User: The target is the type VI secretion system lipoprotein TssJ from an unclassified Variovorax: MTTVAVSLTAGPDANPDARGRASPLTVRVYALKSPGPFEGADFFSLFEKDQATLGAELVQREEVLLRPGESKKLDFNLPPDAKAIGVMAAFRDLDRARWREVRPVTTGKAQSLDVLLGARQMRIDAK

The starting nanobody, numbered sequentially rather than by an antibody scheme: DVQLVESGGGLVQPGGSLRLSCAASESIAGVYLMAWYRQGPGEQRELVAVITLGRRTYYADSVKGRFTISRDNAKNMVYLLMSNLRPEDTAVYYCNRDFEPPWGQGTQVTVSS

Advisor: The structures and changes in binding described here are all predictions, not measurements.

User: The first step mutates the binder's Leu33 to Trp, in CDR1. What happens?

Advisor: It ranks far lower than the starting design. Leu33 rests against the target's Leu94, whereas the Trp variant finds no reliable binding pose. The indole may be too bulky here.

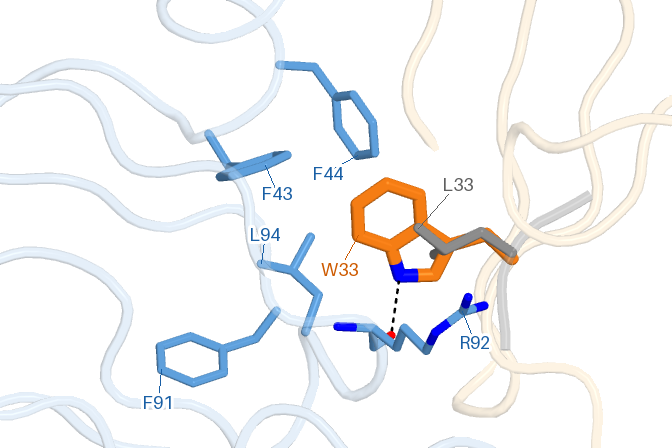
Leu33 to Trp near the target's Arg92 and Leu94, with the old side chain gray, the new one orange and target residues blue. Throughout, dashed lines are the polar contacts of just the one model drawn; only those that persist from model to model count as bonds in the text.

User: What about Arg56 to Tyr, in CDR2?

Advisor: That is a predicted loss. Arg56 forms a salt bridge with the target's Asp95, which neutral Tyr cannot do. The variant cannot be placed with confidence, so blaming the missing charge is an inference.

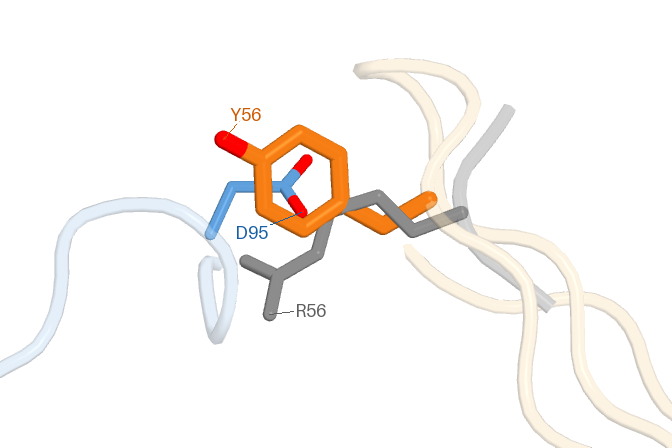
Arg56 to Tyr beside the target's Asp95.

User: And Tyr32 to Asn in CDR1, together with Arg56 to Val?

Advisor: The pair ranks far worse. Tyr32 lies against the target's Asp17, Ala18, Arg92 and Asp93 and hydrogen-bonds to its Arg120. The mutations remove both that ring and the charge facing Asp95. No dependable pose emerges, and their effects cannot be separated.

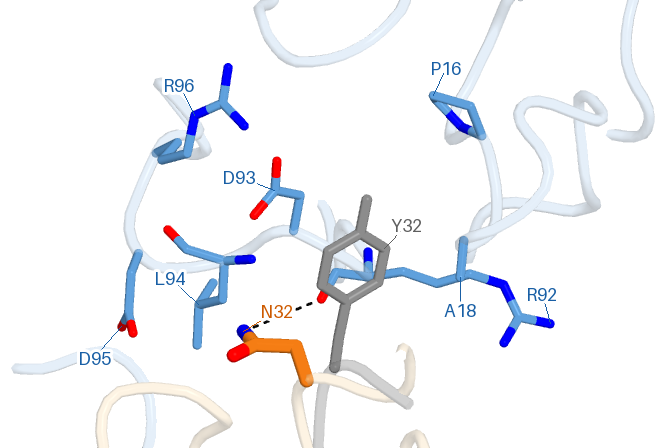
Tyr32 to Asn near the target's Ala18, Arg92 and Asp93.

User: How does Phe99 to Leu, in CDR3, fare?

Advisor: It ranks higher and becomes the incumbent. Phe99 touches the target's Phe44, while Leu reaches both Phe44 and Phe47. A smaller, more flexible hydrophobic side chain seems to fit these helix rings better.

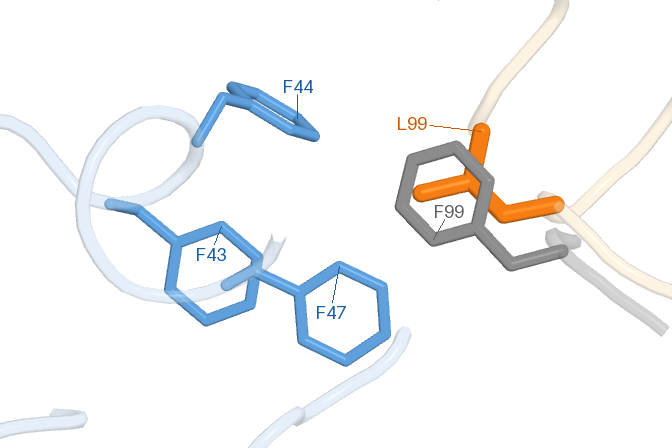
Phe99 to Leu with the target's Phe43, Phe44 and Phe47.

User: Next come Leu53 to Val in CDR2 and Glu100 to Tyr in CDR3.

Advisor: They bring a large predicted gain, and both carry forward. Position 53 only grazes the target's Asp95 either way. Position 100 trades a salt bridge with the target's Arg92 for a ring lying against it, plus hydrogen bonds to the target's backbone at Thr26 and Ala90. The binder's Asp98 now also presses against Arg92, and its Glu26 pairs with the target's Arg19. The contacts point toward Tyr100, though this step does not isolate it.

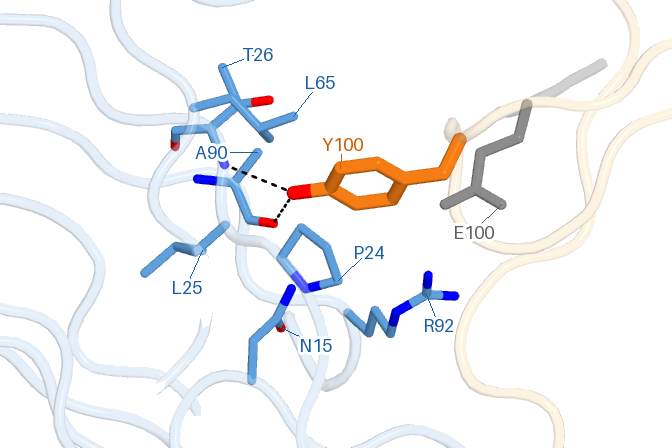
Glu100 to Tyr among the target's Thr26, Ala90 and Arg92.

User: What follows from Glu26 to Asp in CDR1, with Leu99 to Phe?

Advisor: The design comes out far behind the incumbent in the prediction. Asp26 keeps the salt bridge to the target's Arg19. Where Leu99 now touches the target's Phe47, Phe adds Phe43, Phe44 and Leu94, and the binder's Tyr37 gains a hydrogen bond to the target's Glu48. These contacts do not explain the loss.

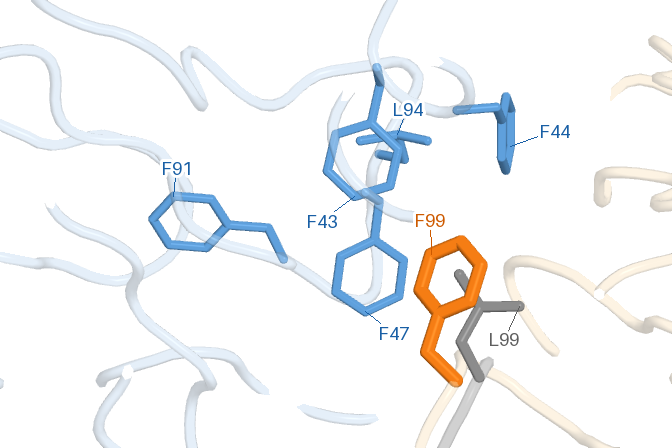
Leu99 to Phe near the target's Phe43, Phe44, Phe47 and Leu94.

User: Suppose Gly30 goes to Tyr in CDR1, and Tyr100 to Arg.

Advisor: That ranks much lower. Tyr30 settles against the target's Ala18, which Gly only brushes. Arg100 still lies along the target's Arg92, but loses the backbone hydrogen bonds and puts two positive charges together. The binder's Glu26 also loses its salt bridge. Repulsion is a plausible cause, though Tyr30 may contribute.

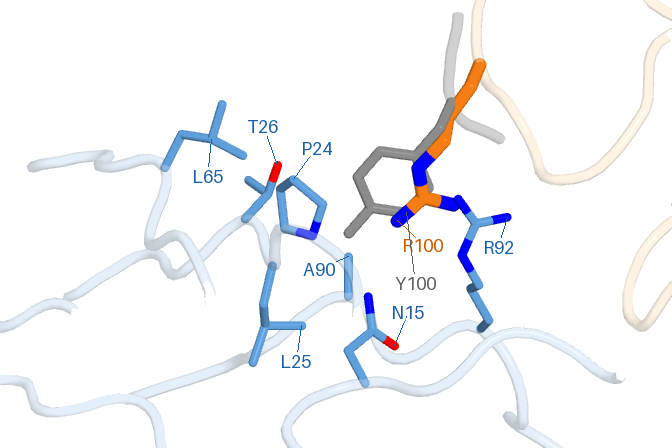
Tyr100 to Arg with the target's Thr26, Ala90 and Arg92.

User: What does Tyr32 to His do?

Advisor: It ranks worse. His stays against the target's Arg92 and Asp93 and hydrogen-bonds to the latter, but gives up Asp17 and the bond to Arg120. The shorter side chain apparently cannot span this site.

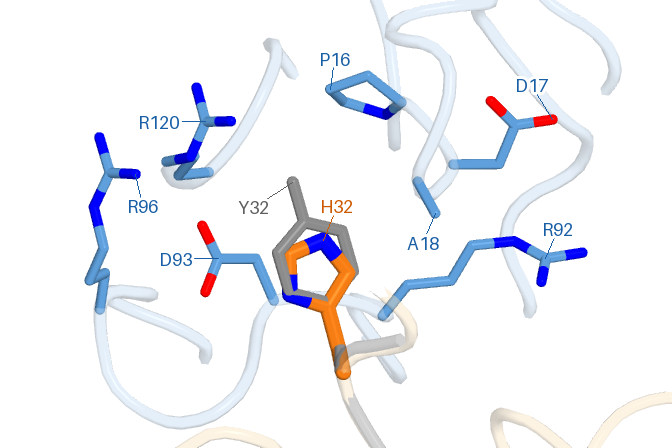
Tyr32 to His among the target's Asp17, Arg92, Asp93 and Arg120.

User: And Leu33 to Asn, with Pro101 to Gly in CDR3?

Advisor: This comes out ahead in the prediction and is the new incumbent. Position 33 exchanges hydrophobic contact with the target's Leu94 for a hydrogen bond to the backbone of its Arg92. Position 101 has no lasting target contact before or after, but Gly may let CDR3 relax. The binder's Asp98 gains a backbone hydrogen bond with Arg92, its framework Tyr37 engages the target's Glu48, and Leu99 leaves the target's Phe47. Neither mutation can be credited alone.

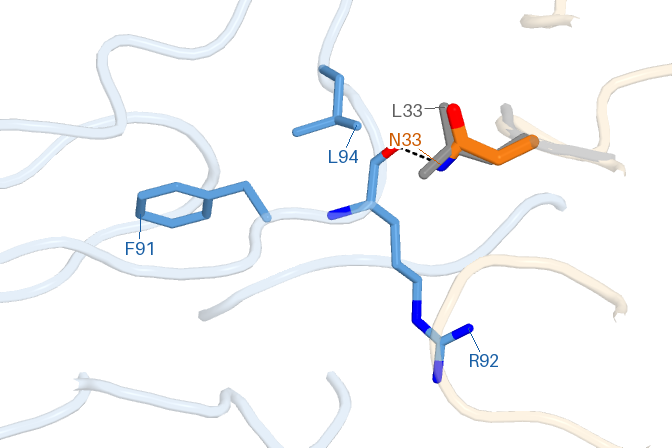
Leu33 to Asn near the target's Phe91, Arg92 and Leu94.

User: Now Tyr32 to Asn, with Tyr100 to Val.

Advisor: The predicted loss is large. Asn32 retains only its contact with the target's Arg92, and Val100 makes no consistent contact. The binder's Asp98 loses its backbone bond, and Leu99 slips off the target's Phe43 and Ala90. Removing both rings around Arg92 probably loosens the neighboring contacts too.

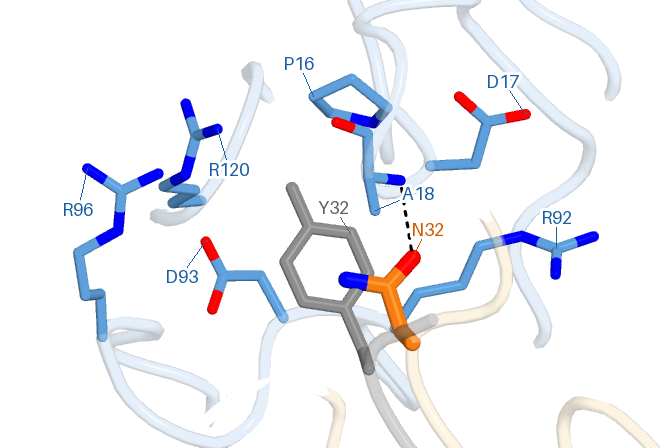
Tyr32 to Asn with the target's Asp17, Arg92, Asp93 and Arg120.

User: How about Gly30 to Ser and Tyr32 to Trp?

Advisor: Together they rank far lower. Ser30, like Gly, only skims the target. Trp32 keeps Tyr's packing, adds the target's Ala18 and hydrogen-bonds to its backbone at Pro16, but loses the bond to Arg120. That bond may matter more than extra surface, or the loop may need glycine's flexibility.

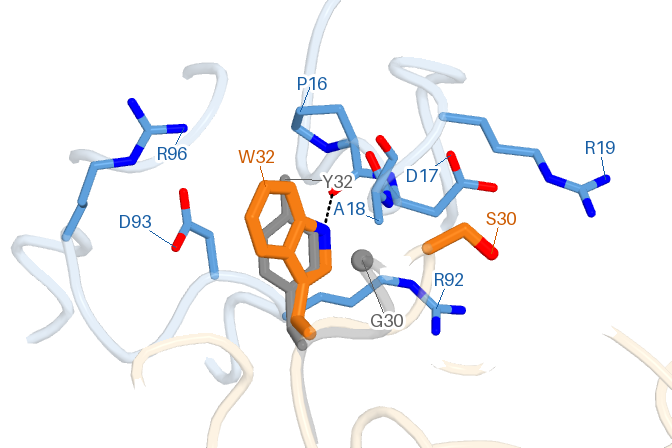
Gly30 to Ser and Tyr32 to Trp near the target's Pro16, Ala18 and Arg92.

User: What happens with Leu99 to Ile?

Advisor: It ranks about level, so Leu stays. Leu99 sits among the target's Phe43, Phe44, Ala90 and Leu94, while Ile touches Phe47 and Leu94. The patch seems to tolerate either aliphatic shape at this size.

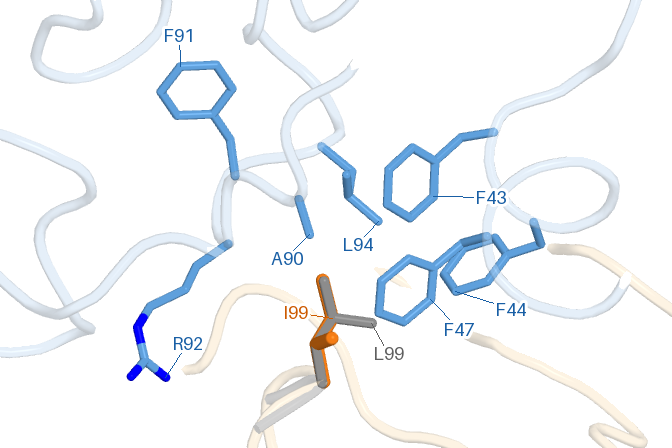
Leu99 to Ile among the target's Phe43, Phe44, Phe47 and Leu94.

User: And Tyr32 to Arg?

Advisor: It falls far behind in the prediction. Arg gains a salt bridge with the target's Asp93, but loses the Asp17 contact and the Arg120 hydrogen bond. It also brings positive charge close to the target's Arg96 and Arg120, which probably helps outweigh the new pairing.

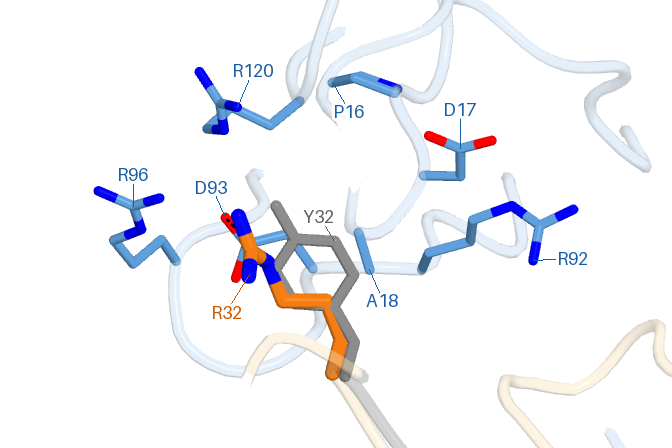
Tyr32 to Arg with the target's Asp93, Arg96 and Arg120.

User: What does Tyr100 to Glu give?

Advisor: A predicted loss. The salt bridge with the target's Arg92 returns, but the ring's packing and the hydrogen bonds to Thr26 and Ala90 go. The binder's Asp98 and Tyr37 lose contacts too. This single mutation shows that the prediction prefers Tyr here even to a complementary charge.

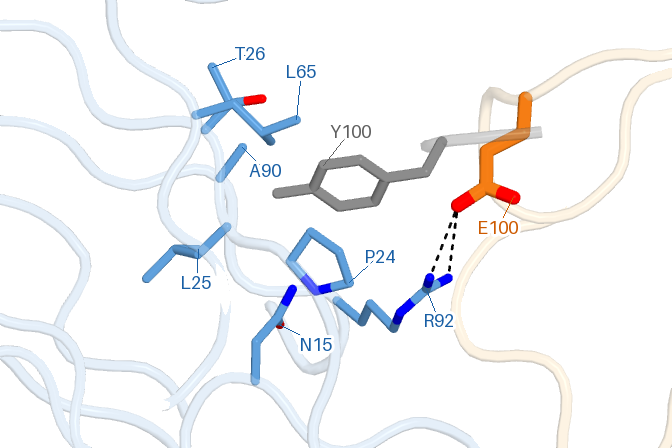
Tyr100 to Glu near the target's Thr26, Ala90 and Arg92.

User: Take Gly30 to Phe with Val53 to Met.

Advisor: The combination ranks much worse. Both small residues hardly meet the target, whereas Phe30 covers its Ala18 and Arg19, and Met53 also reaches Ala18. The binder's Leu99 gains the target's Phe47 and loses Leu94. Crowding at Ala18 might shift the binder, but the cause is uncertain.

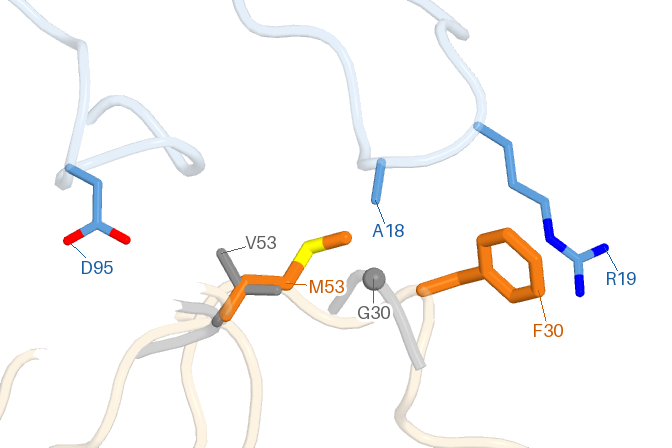
Gly30 to Phe and Val53 to Met with the target's Ala18, Arg19 and Asp95.

User: How does Leu99 to Asp compare?

Advisor: It ranks far below the incumbent, and no trustworthy pose is found. Leu99 occupies the target's hydrophobic patch around Phe43, Phe44 and Leu94, where burying a carboxylate would probably be costly.

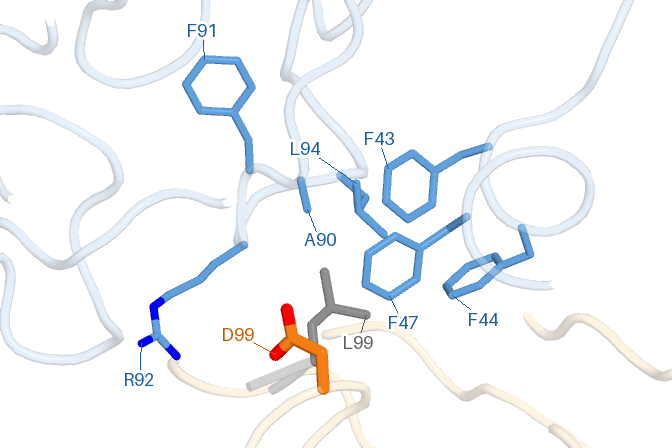
Leu99 to Asp, laid onto the earlier design's pose, near the target's Phe43, Phe44 and Leu94.

User: And Val31 to Phe in CDR1, with Tyr100 to Arg?

Advisor: They give a large predicted loss. Val31 grazes the target's Ala18, and Phe finds no stable contact. Arg100 swaps Tyr's hydrogen bonds for one to the target's backbone at Pro24. Both it and the binder's Arg97 sit near the like charge of the target's Arg92, while Asp98 and Leu99 lose contacts. Repulsion fits again, though Arg100 is again not tested alone.

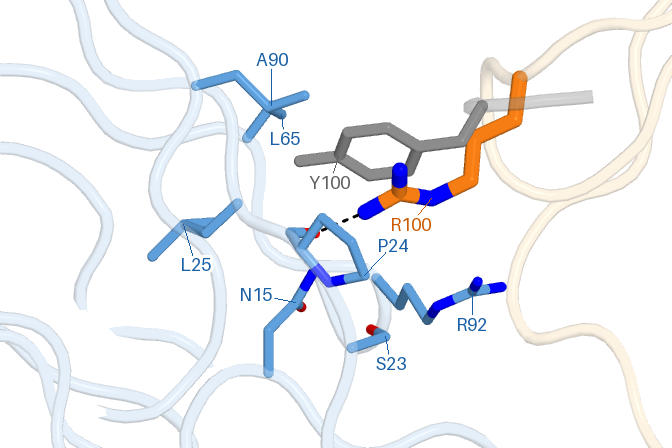
Tyr100 to Arg with the target's Pro24, Ala90 and Arg92.

User: What about Leu99 to Phe by itself?

Advisor: It ranks far worse. Phe keeps the target's Phe43, Phe44 and Leu94 and trades Ala90 for Phe47. Elsewhere, the binder's Gly54 and Asp98 lose their backbone hydrogen bonds with the target's Asp95 and Arg92. The larger ring may prop the interface apart.

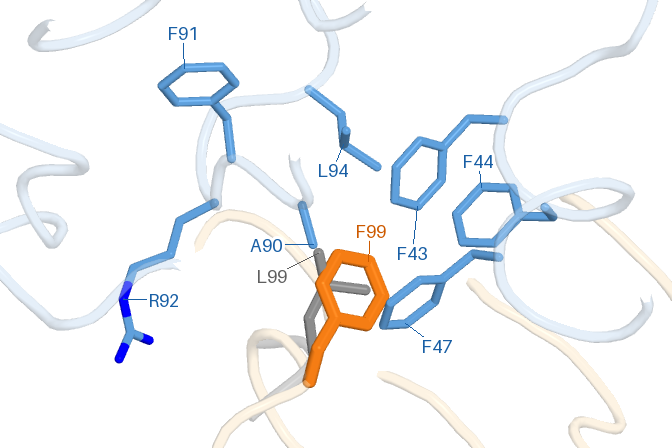
Leu99 to Phe among the target's Phe44, Phe47, Ala90 and Leu94.

User: Then Asn33 to Glu, with Leu99 to Trp?

Advisor: The predicted loss is large, and the pose is uncertain. Glu replaces the amide that bonds to the backbone of the target's Arg92, and Trp brings more bulk to a hydrophobic patch where Phe already fares poorly. Either could be responsible.

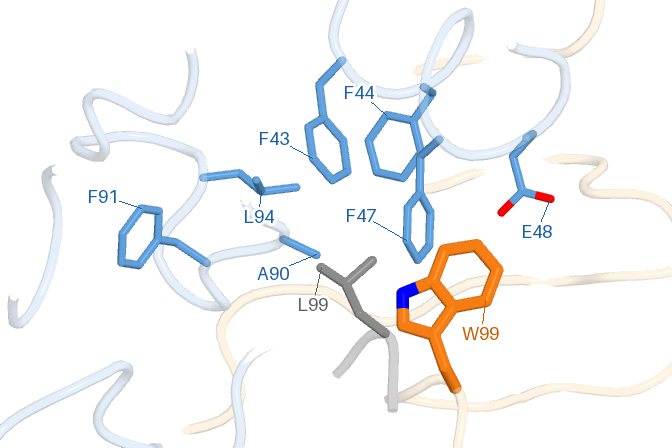
Leu99 to Trp, laid onto the earlier design's pose, near the target's Phe43, Phe44 and Phe47.

User: Which design ranks best overall?

Advisor: The incumbent carrying Leu33 to Asn, Leu53 to Val, Phe99 to Leu, Glu100 to Tyr and Pro101 to Gly. It ranks far above the start, with a confidently predicted interface.

Its sequence is: DVQLVESGGGLVQPGGSLRLSCAASESIAGVYNMAWYRQGPGEQRELVAVITVGRRTYYADSVKGRFTISRDNAKNMVYLLMSNLRPEDTAVYYCNRDLYGPWGQGTQVTVSS

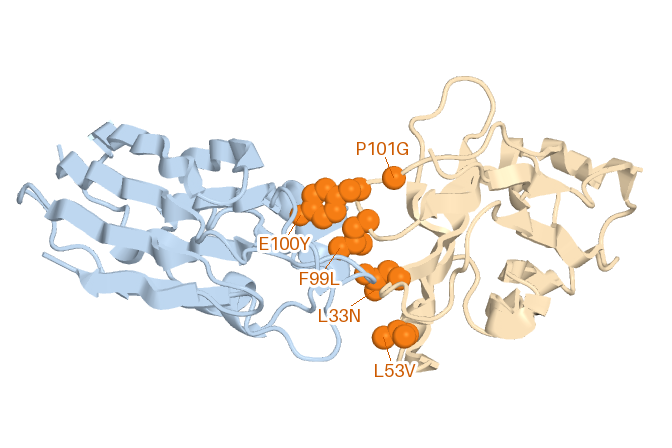
The final complex, with the target pale blue, the binder pale orange and side chains that differ from the start as orange spheres.

User: So what does this target want from a binder?

Advisor: The predictions favor surrounding the target's Arg92 with Tyr32 and Tyr100, which combine ring packing with hydrogen bonds, and with Asp98, which supplies the opposite charge. Asn33 bonds to that arginine's backbone, though its gain comes jointly with Gly101.

The target's patch around Phe43, Phe44 and Leu94 prefers Leu or Ile at binder position 99. The binder's Leu47, Val50 and Tyr58 also cover Phe44, and Tyr37 meets the target's Glu48, though none of these is varied. The target's Asp95 favors a positive partner in Arg56, supported by hydrogen bonds from Thr52 and Gly54.

The predictions disfavor aromatics or Asp at binder position 99, Trp at 33, and replacing either Tyr32 or Tyr100, particularly with Arg beside the target's arginines. Every design that enlarges Gly30 also ranks far lower, although always with a second mutation present.